Engineer: The target is a Sulfurimonas protein containing a histidine kinase phosphotransfer (Hpt) domain: MPILTPDYSTINHEEMASAIGLKIKHIPILINSFLNETPPILIVLEEGIKDRNYSNIKAHAHAIKGSAGNLRFDEIYEMSKELEFAGSDAKEDFEYEAYLQAIKDAIATISAV

The starting design is a 72-residue minibinder: NAPLLYPGGFTSFQLLMIISRLMRALEPEVDPNGSEEERKEELKRRVVARFAELYPGVPDEVVEEFFDILAN

Predicted structure:
Amino acid sequence: MPILTPDYSTINHEEMASAIGLKIKHIPILINSFLNETPPILIVLEEGIKDRNYSNIKAHAHAIKGSAGNLRFDEIYEMSKELEFAGSDAKEDFEYEAYLQAIKDAIATISAV
Amino acid sequence: NAPLLYPGGFTSFQLLMIISRLMRALEPEVDPNGSEEERKEELKRRVVARFAELYPGVPDEVVEEFFDILAN
């Protein structure tokens, strides 16, 4: 599966609320919670990638996949899923650093609210 | 440097998602004739009760805190 380069800078909160099935006023609270909680996960994930700690990679990619999926950040979800699977299988030649950077870049396009 | 975990092993994001979904699901069951404040208090009671049925290891006051964040 190829690395994805989404741009989330123009999220329509009304459309997001409808797709997720939540009240529109809850969307900024959830986006901000995602943006506050994800950087620490990325730090530990990056350490796991440097050390080829496959259990760490699996666990932290899984966490990002779950939260991104709940907010319908589909490209972050799919890349995190690939990273989780690679960690679960202890794949030695997977492009861990490239996937981590692509996830970071995607998250960086999300505006804090 | 791990994310803060609440009782039951939940992150703040997870609690907000679950409670937001419960608010959406339970709001139609709230008495339509109540005042805005009465309806909010009834919804809160229903959400806290339903959350406790689903996840009995989480204290009610934690659920109330996150309900208040979402309801404000």
């Amino acid at each position: 599966m190829p690395i994805l380069t989404p741009d989330y800078s123009t999220i329509n909160h009304e459309e997001m609320a409808s797709a997720i099935g939540l009240k529109i006023k809850h969307i900024p609270i959830l986006i901000n919670s995602f943006l506050n909680e994800t950087p620490p996960i990325l730090i530990v994930l990056e350490e796991g990638i440097k050390d080829r700690n496959y259990s760490n990679i699996k666990a932290h990619a899984h966490a990002i996949k779950g939260s991104a999926g709940n907010l319908r950040f589909d490209e972050i979800y799919e890349m995190s899923k690939e990273l989780e699977f690679a960690g679960s299988d202890a794949k030695e030649d997977f492009e861990y650093e490239a996937y981590l950077q692509a996830i970071k870049d995607a998250i960086a396009t999300i505006s804090a609210v | 440097n791990a994310p803060l975990l609440y009782p039951g092993g939940f992150t703040s994001f997870q609690l907000l998602m679950i409670i937001s979904r419960l608010m959406r699901a339970l709001e139609p069951e709230v008495d339509p004739n109540g005042s805005e404040e009465e309806r909010k208090e009834e919804l809160k009671r229903r959400v806290v009760a339903r959350f406790a049925e689903l996840y009995p290891g989480v204290p009610d006051e934690v659920v109330e805190e996150f309900f208040d964040i979402l309801a404000n």

How does it sit?

Analyst: All structures and binding outcomes here are computed rather than measured. The binder's first helix supplies most of the interface. Its Phe13 nestles among target Leu30, Ser33, Phe34, Ser67, Asn70 and Leu71, while its Leu16, Met17 and Ser20 extend the contact across target Ile29, Leu22 and His26. Binder Glu27 forms a salt bridge with target Lys23, and Leu70, on the binder's third helix, rests against target His26 and Ile29.

Engineer: What does L16I do?

Analyst: It ranks far lower than the start. Leucine lies against target Ile29; isoleucine also reaches Leu30, but binder Arg21 loses its hydrogen bond to target Asn70. Branching near the backbone may disturb the helix's seating.

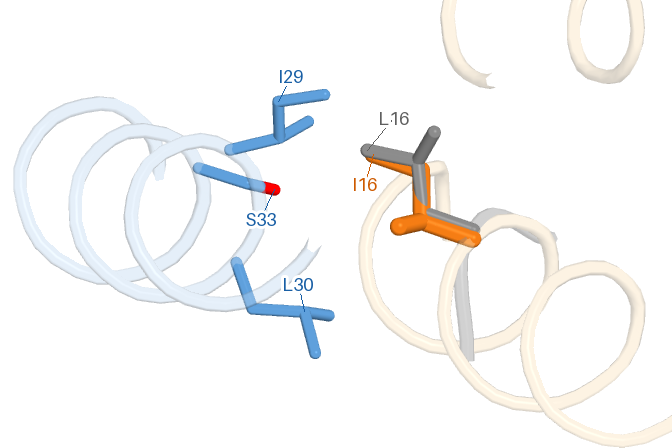
L16I beside target Ile29, Leu30 and Ser33, with the old side chain gray, the new one orange and target residues blue. Dashes in these pictures mark polar contacts in a single prediction; the discussion ignores those that don't recur across predictions.

Engineer: And S12H/F13M?

Analyst: This mutant is predicted to bind much more weakly than the start. Binder His12 hydrogen-bonds to target Ser33 and Glu37, which serine only grazes. However, Met13 lacks phenylalanine's contact with target Leu30, and binder Arg21 again loses its hydrogen bond. Losing the ring may be the cost, though both mutations act together.

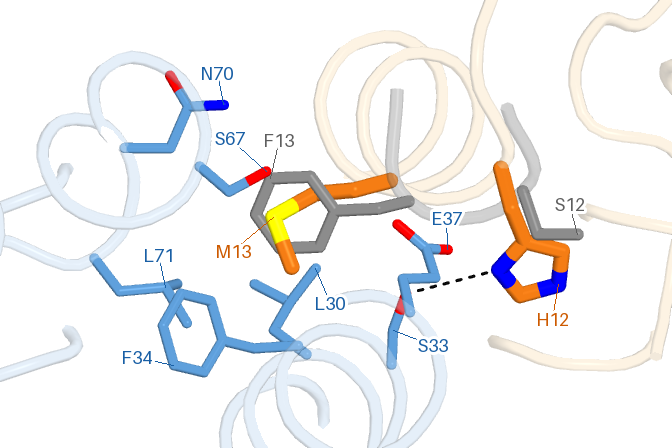
S12H/F13M with target Leu30, Ser33, Phe34 and Glu37.

Engineer: How about F13Y/L16K?

Analyst: It ranks lower than the start. Tyrosine hydrogen-bonds to the backbone of target Ser67 but gives up Leu30 and Asn70. Lysine keeps target Ile29 and bonds to Ser33, while binder Met17 and Ser20 leave target Leu22. The new polar contacts seem not to repay the lost packing.

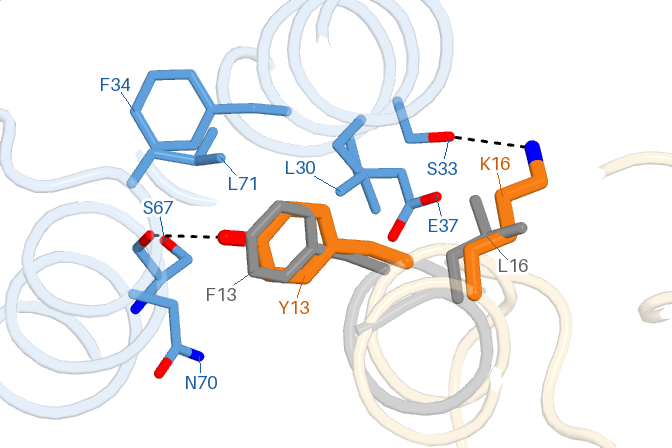
F13Y/L16K with target Leu30, Ser33, Ser67 and Asn70.

Engineer: What happens with P3V/L5R?

Analyst: It is predicted to bind better and becomes the running best. In the binder's opening loop, Val3 lies against target Glu37, whereas proline meets Ile41, and binder Ser12 gains a backbone hydrogen bond to that glutamate. Position 5 has no lasting target contact either way. The loop may settle more favorably, but neither mutation can be credited alone.

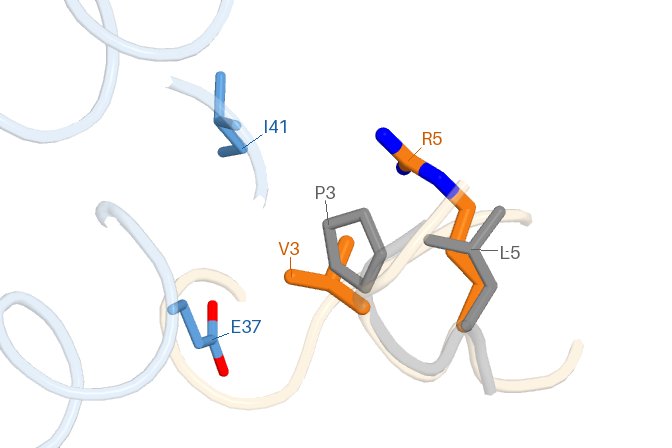
P3V/L5R with target Glu37 and Ile41.

Engineer: From there, V3A/L16M?

Analyst: By the model, it is much less likely to bind. Alanine drops valine's contact with target Glu37, and binder Ser12 loses its bond there. Methionine touches target Ile29 as leucine does. A loosened loop is plausible, though methionine may contribute.

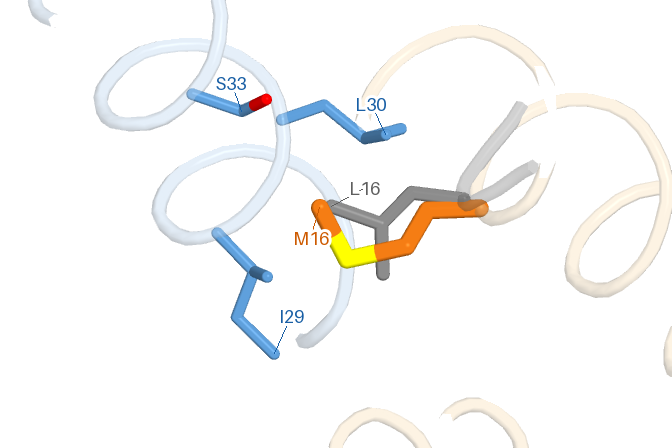
L16M beside target Ile29, Leu30 and Ser33.

Engineer: What about I18K?

Analyst: It ranks higher and joins the running best. Neither residue at this first-helix position steadily touches the target, so contacts don't explain the gain. Lysine may simply suit a solvent-facing site.

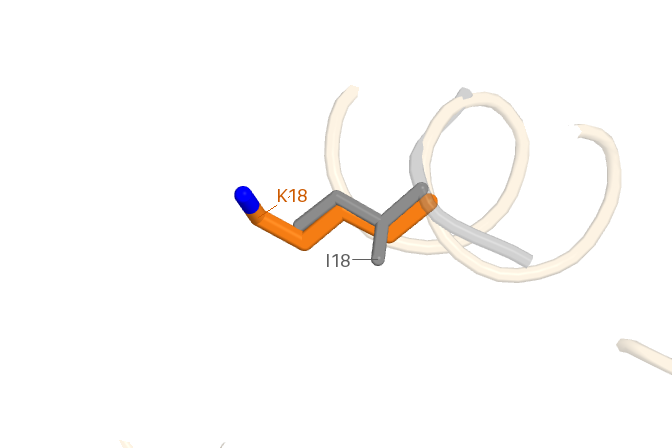
I18K, with no target residue close enough to be drawn.

Engineer: And S12H/I69L?

Analyst: It ranks about the same, so the running best stands. Histidine adds a hydrogen bond to target Ser33 and retains the backbone bond to Glu37. On the binder's third helix, Leu69 only brushes target Ile29, like isoleucine. Histidine's apparent tolerance here points toward F13M as the earlier problem.

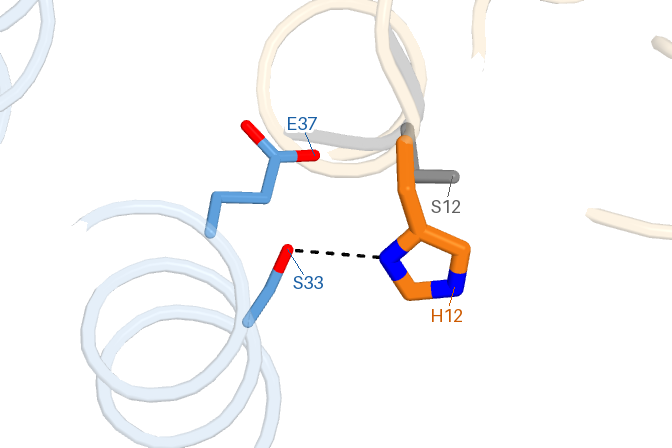
S12H with target Ser33 and Glu37.

Engineer: How does L16S fare?

Analyst: It is predicted to bind far worse than the running best. Leucine presses against target Ile29, whereas serine hardly reaches Ile29, Leu30 or Ser33. A small polar group probably leaves this hydrophobic patch poorly covered.

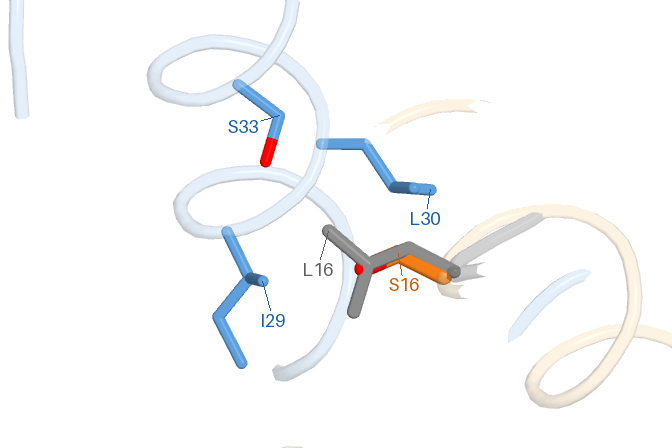
L16S beside target Ile29, Leu30 and Ser33.

Engineer: What does S20Y do?

Analyst: It ranks far lower. Serine fits against target Leu22 and His26, hydrogen-bonding to the latter. The mutant cannot be placed reliably, so crowding by the large ring is only an inference.

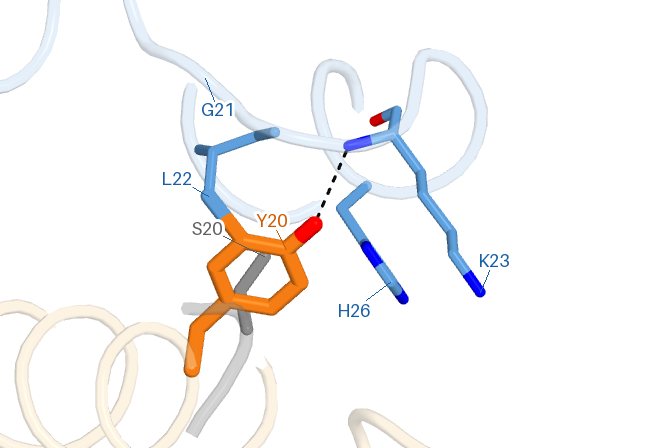
S20Y with target Gly21, Leu22, Lys23 and His26.

Engineer: And F13W/L70N?

Analyst: The model makes it much less likely to bind. Its pose is too uncertain to give contacts. Tryptophan might overfill phenylalanine's site around target Phe34, and asparagine would remove a hydrophobic partner from target His26 and Ile29. Either could be responsible.

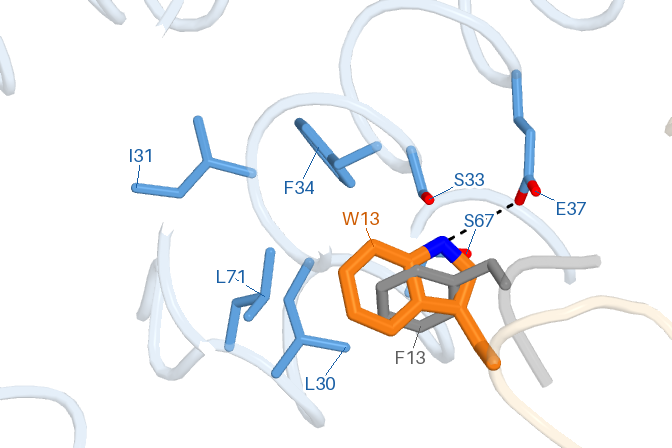
F13W with target Leu30, Phe34, Ser67 and Leu71.

Engineer: What about R21Q/L70H?

Analyst: This pair is predicted to bind far more weakly. Glutamine loses arginine's packing with target Leu22 and its hydrogen bond to target Asn70. Histidine keeps leucine's partners and adds a bond to target His26, but binder Ser20 loses its own bond there, and binder Met17 leaves target Leu22. Glutamine's shorter reach may matter, though the effects aren't separated.

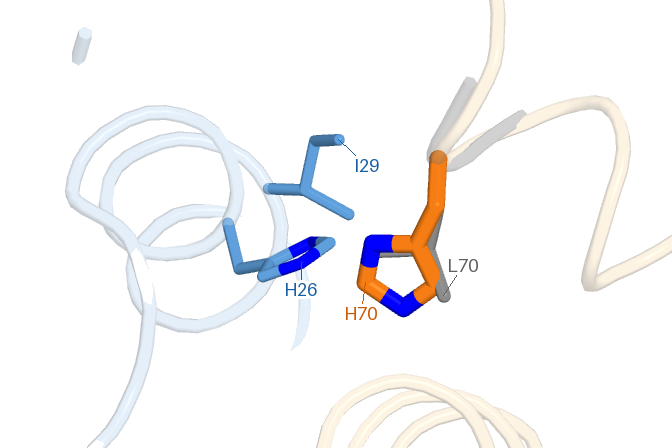
L70H with target His26 and Ile29.

Engineer: How does P7A/K18L compare?

Analyst: It ranks lower than the running best. Neither position holds the target before or after, yet binder Val3, Thr11 and Ser12 all lose contacts with target Glu37, while binder Ala2 gains a backbone hydrogen bond to target His60. Proline may shape the loop, and leucine may undo lysine's benefit.

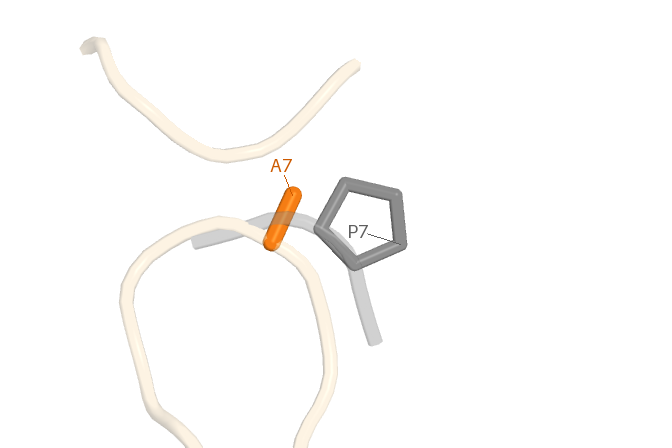
P7A, with no target residue near enough to be drawn.

Engineer: And M17G/L70V?

Analyst: It is far less likely to bind, by the model. No dependable arrangement emerges. Glycine would remove methionine's packing against target Leu22, Leu30 and Asn70 and could destabilize the helix, while valine has less reach than leucine toward target His26 and Ile29.

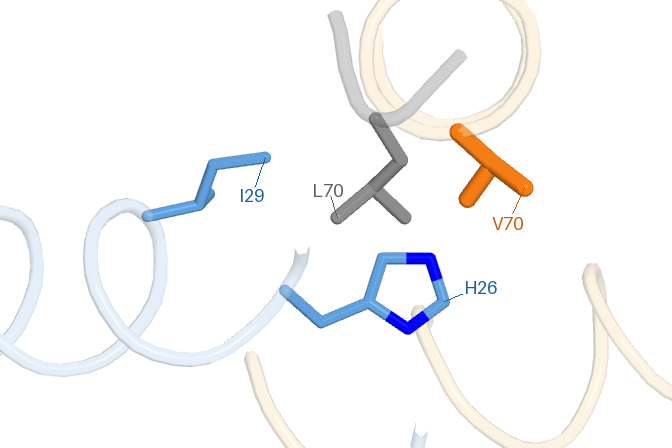
L70V with target His26 and Ile29.

Engineer: What happens with L4Y/R24V?

Analyst: It is predicted to bind more tightly, and both mutations enter the running best. Arginine only skims target Gly21 and Lys23, whereas valine settles against Leu22. Binder Met17 and Arg21 release that leucine, and binder Ser20 loses its hydrogen bond to target His26. Loop position 4 makes no persistent contact either way. Valine's hydrophobic fit is a plausible cause, but it isn't isolated.

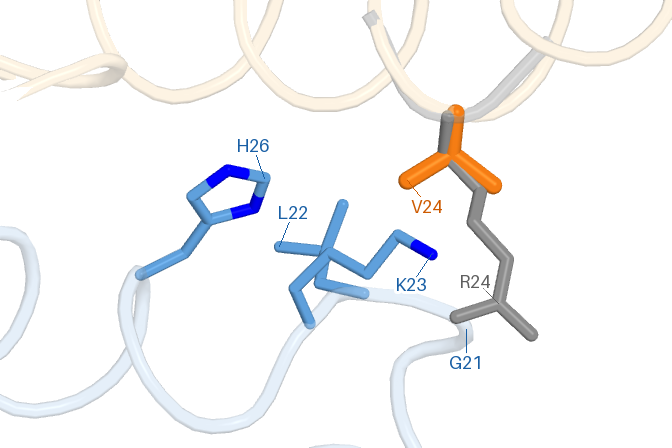
R24V with target Gly21, Leu22, Lys23 and His26.

Engineer: How about S20Q?

Analyst: It ranks far lower. Serine still sits against target Leu22 and His26, but glutamine yields no trustworthy placement. Together with tyrosine's result, this suggests there is room only for a small side chain.

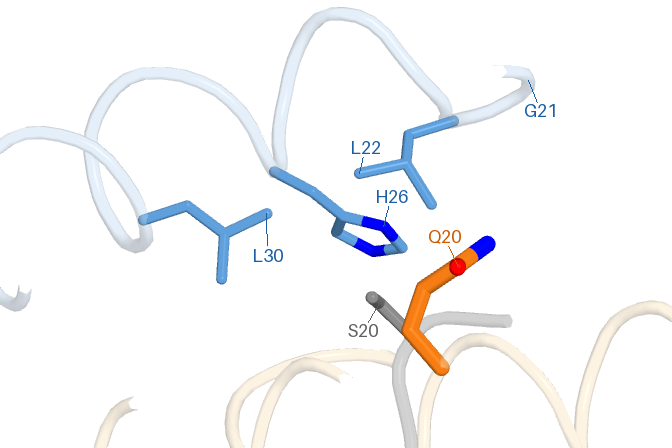
S20Q with target Gly21, Leu22, His26 and Leu30.

Engineer: And M23S?

Analyst: Predicted binding is essentially unchanged, and the running best keeps methionine. In that design, this first-helix residue just grazes target His26, and serine has no steady contact, so there seems little to lose.

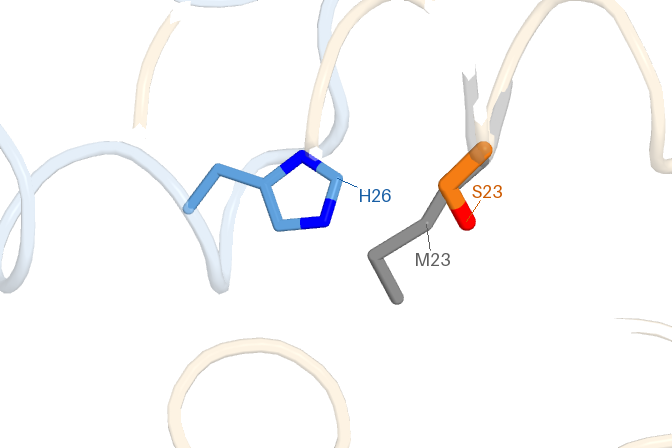
M23S with target His26.

Engineer: Which design is best overall?

Analyst: The one carrying P3V/L4Y/L5R/I18K/R24V, which ranks far higher than the start and has a confidently predicted interface: NAVYRYPGGFTSFQLLMKISRLMVALEPEVDPNGSEEERKEELKRRVVARFAELYPGVPDEVVEEFFDILAN

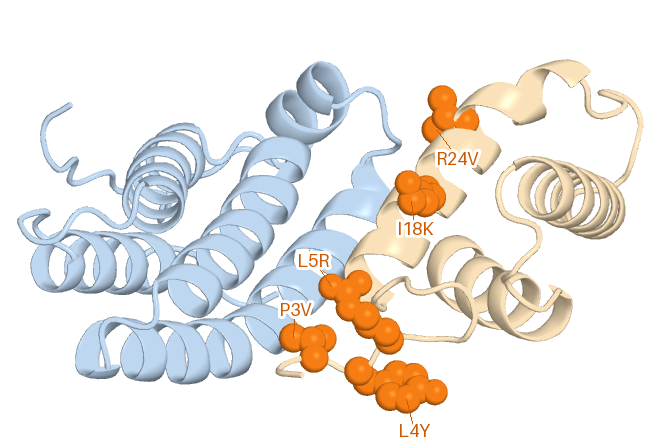
The final complex, with the target pale blue, the binder pale orange and side chains that differ from the start as orange spheres.

Engineer: What does this target want from a binder?

Analyst: The predictions favor a closely fitted, mostly hydrophobic helix face. On the binder, that means Phe13 in the site around target Phe34, Leu16 against target Ile29, Met17 against target Leu30, a small Ser20 beside target His26, and Val24 on target Leu22. Binder Leu70 adds packing from the third helix. Of these positions, only 16 and 20 are varied alone, so their evidence is clearest.

Around that face, the favored design keeps polar links from binder Arg21 to target Asn70, binder Glu27 to target Lys23, and binder Thr11 and Ser12 to target Glu37. Its Val3 rests against target Glu37 and Ile41, and lysine is preferred over isoleucine at binder position 18, outside the contacts.

The predictions argue against bulk at binder position 20, replacing Leu16 or Phe13 even with similar residues, pulling the loop off target Glu37, and trading snug packing for extra hydrogen bonds.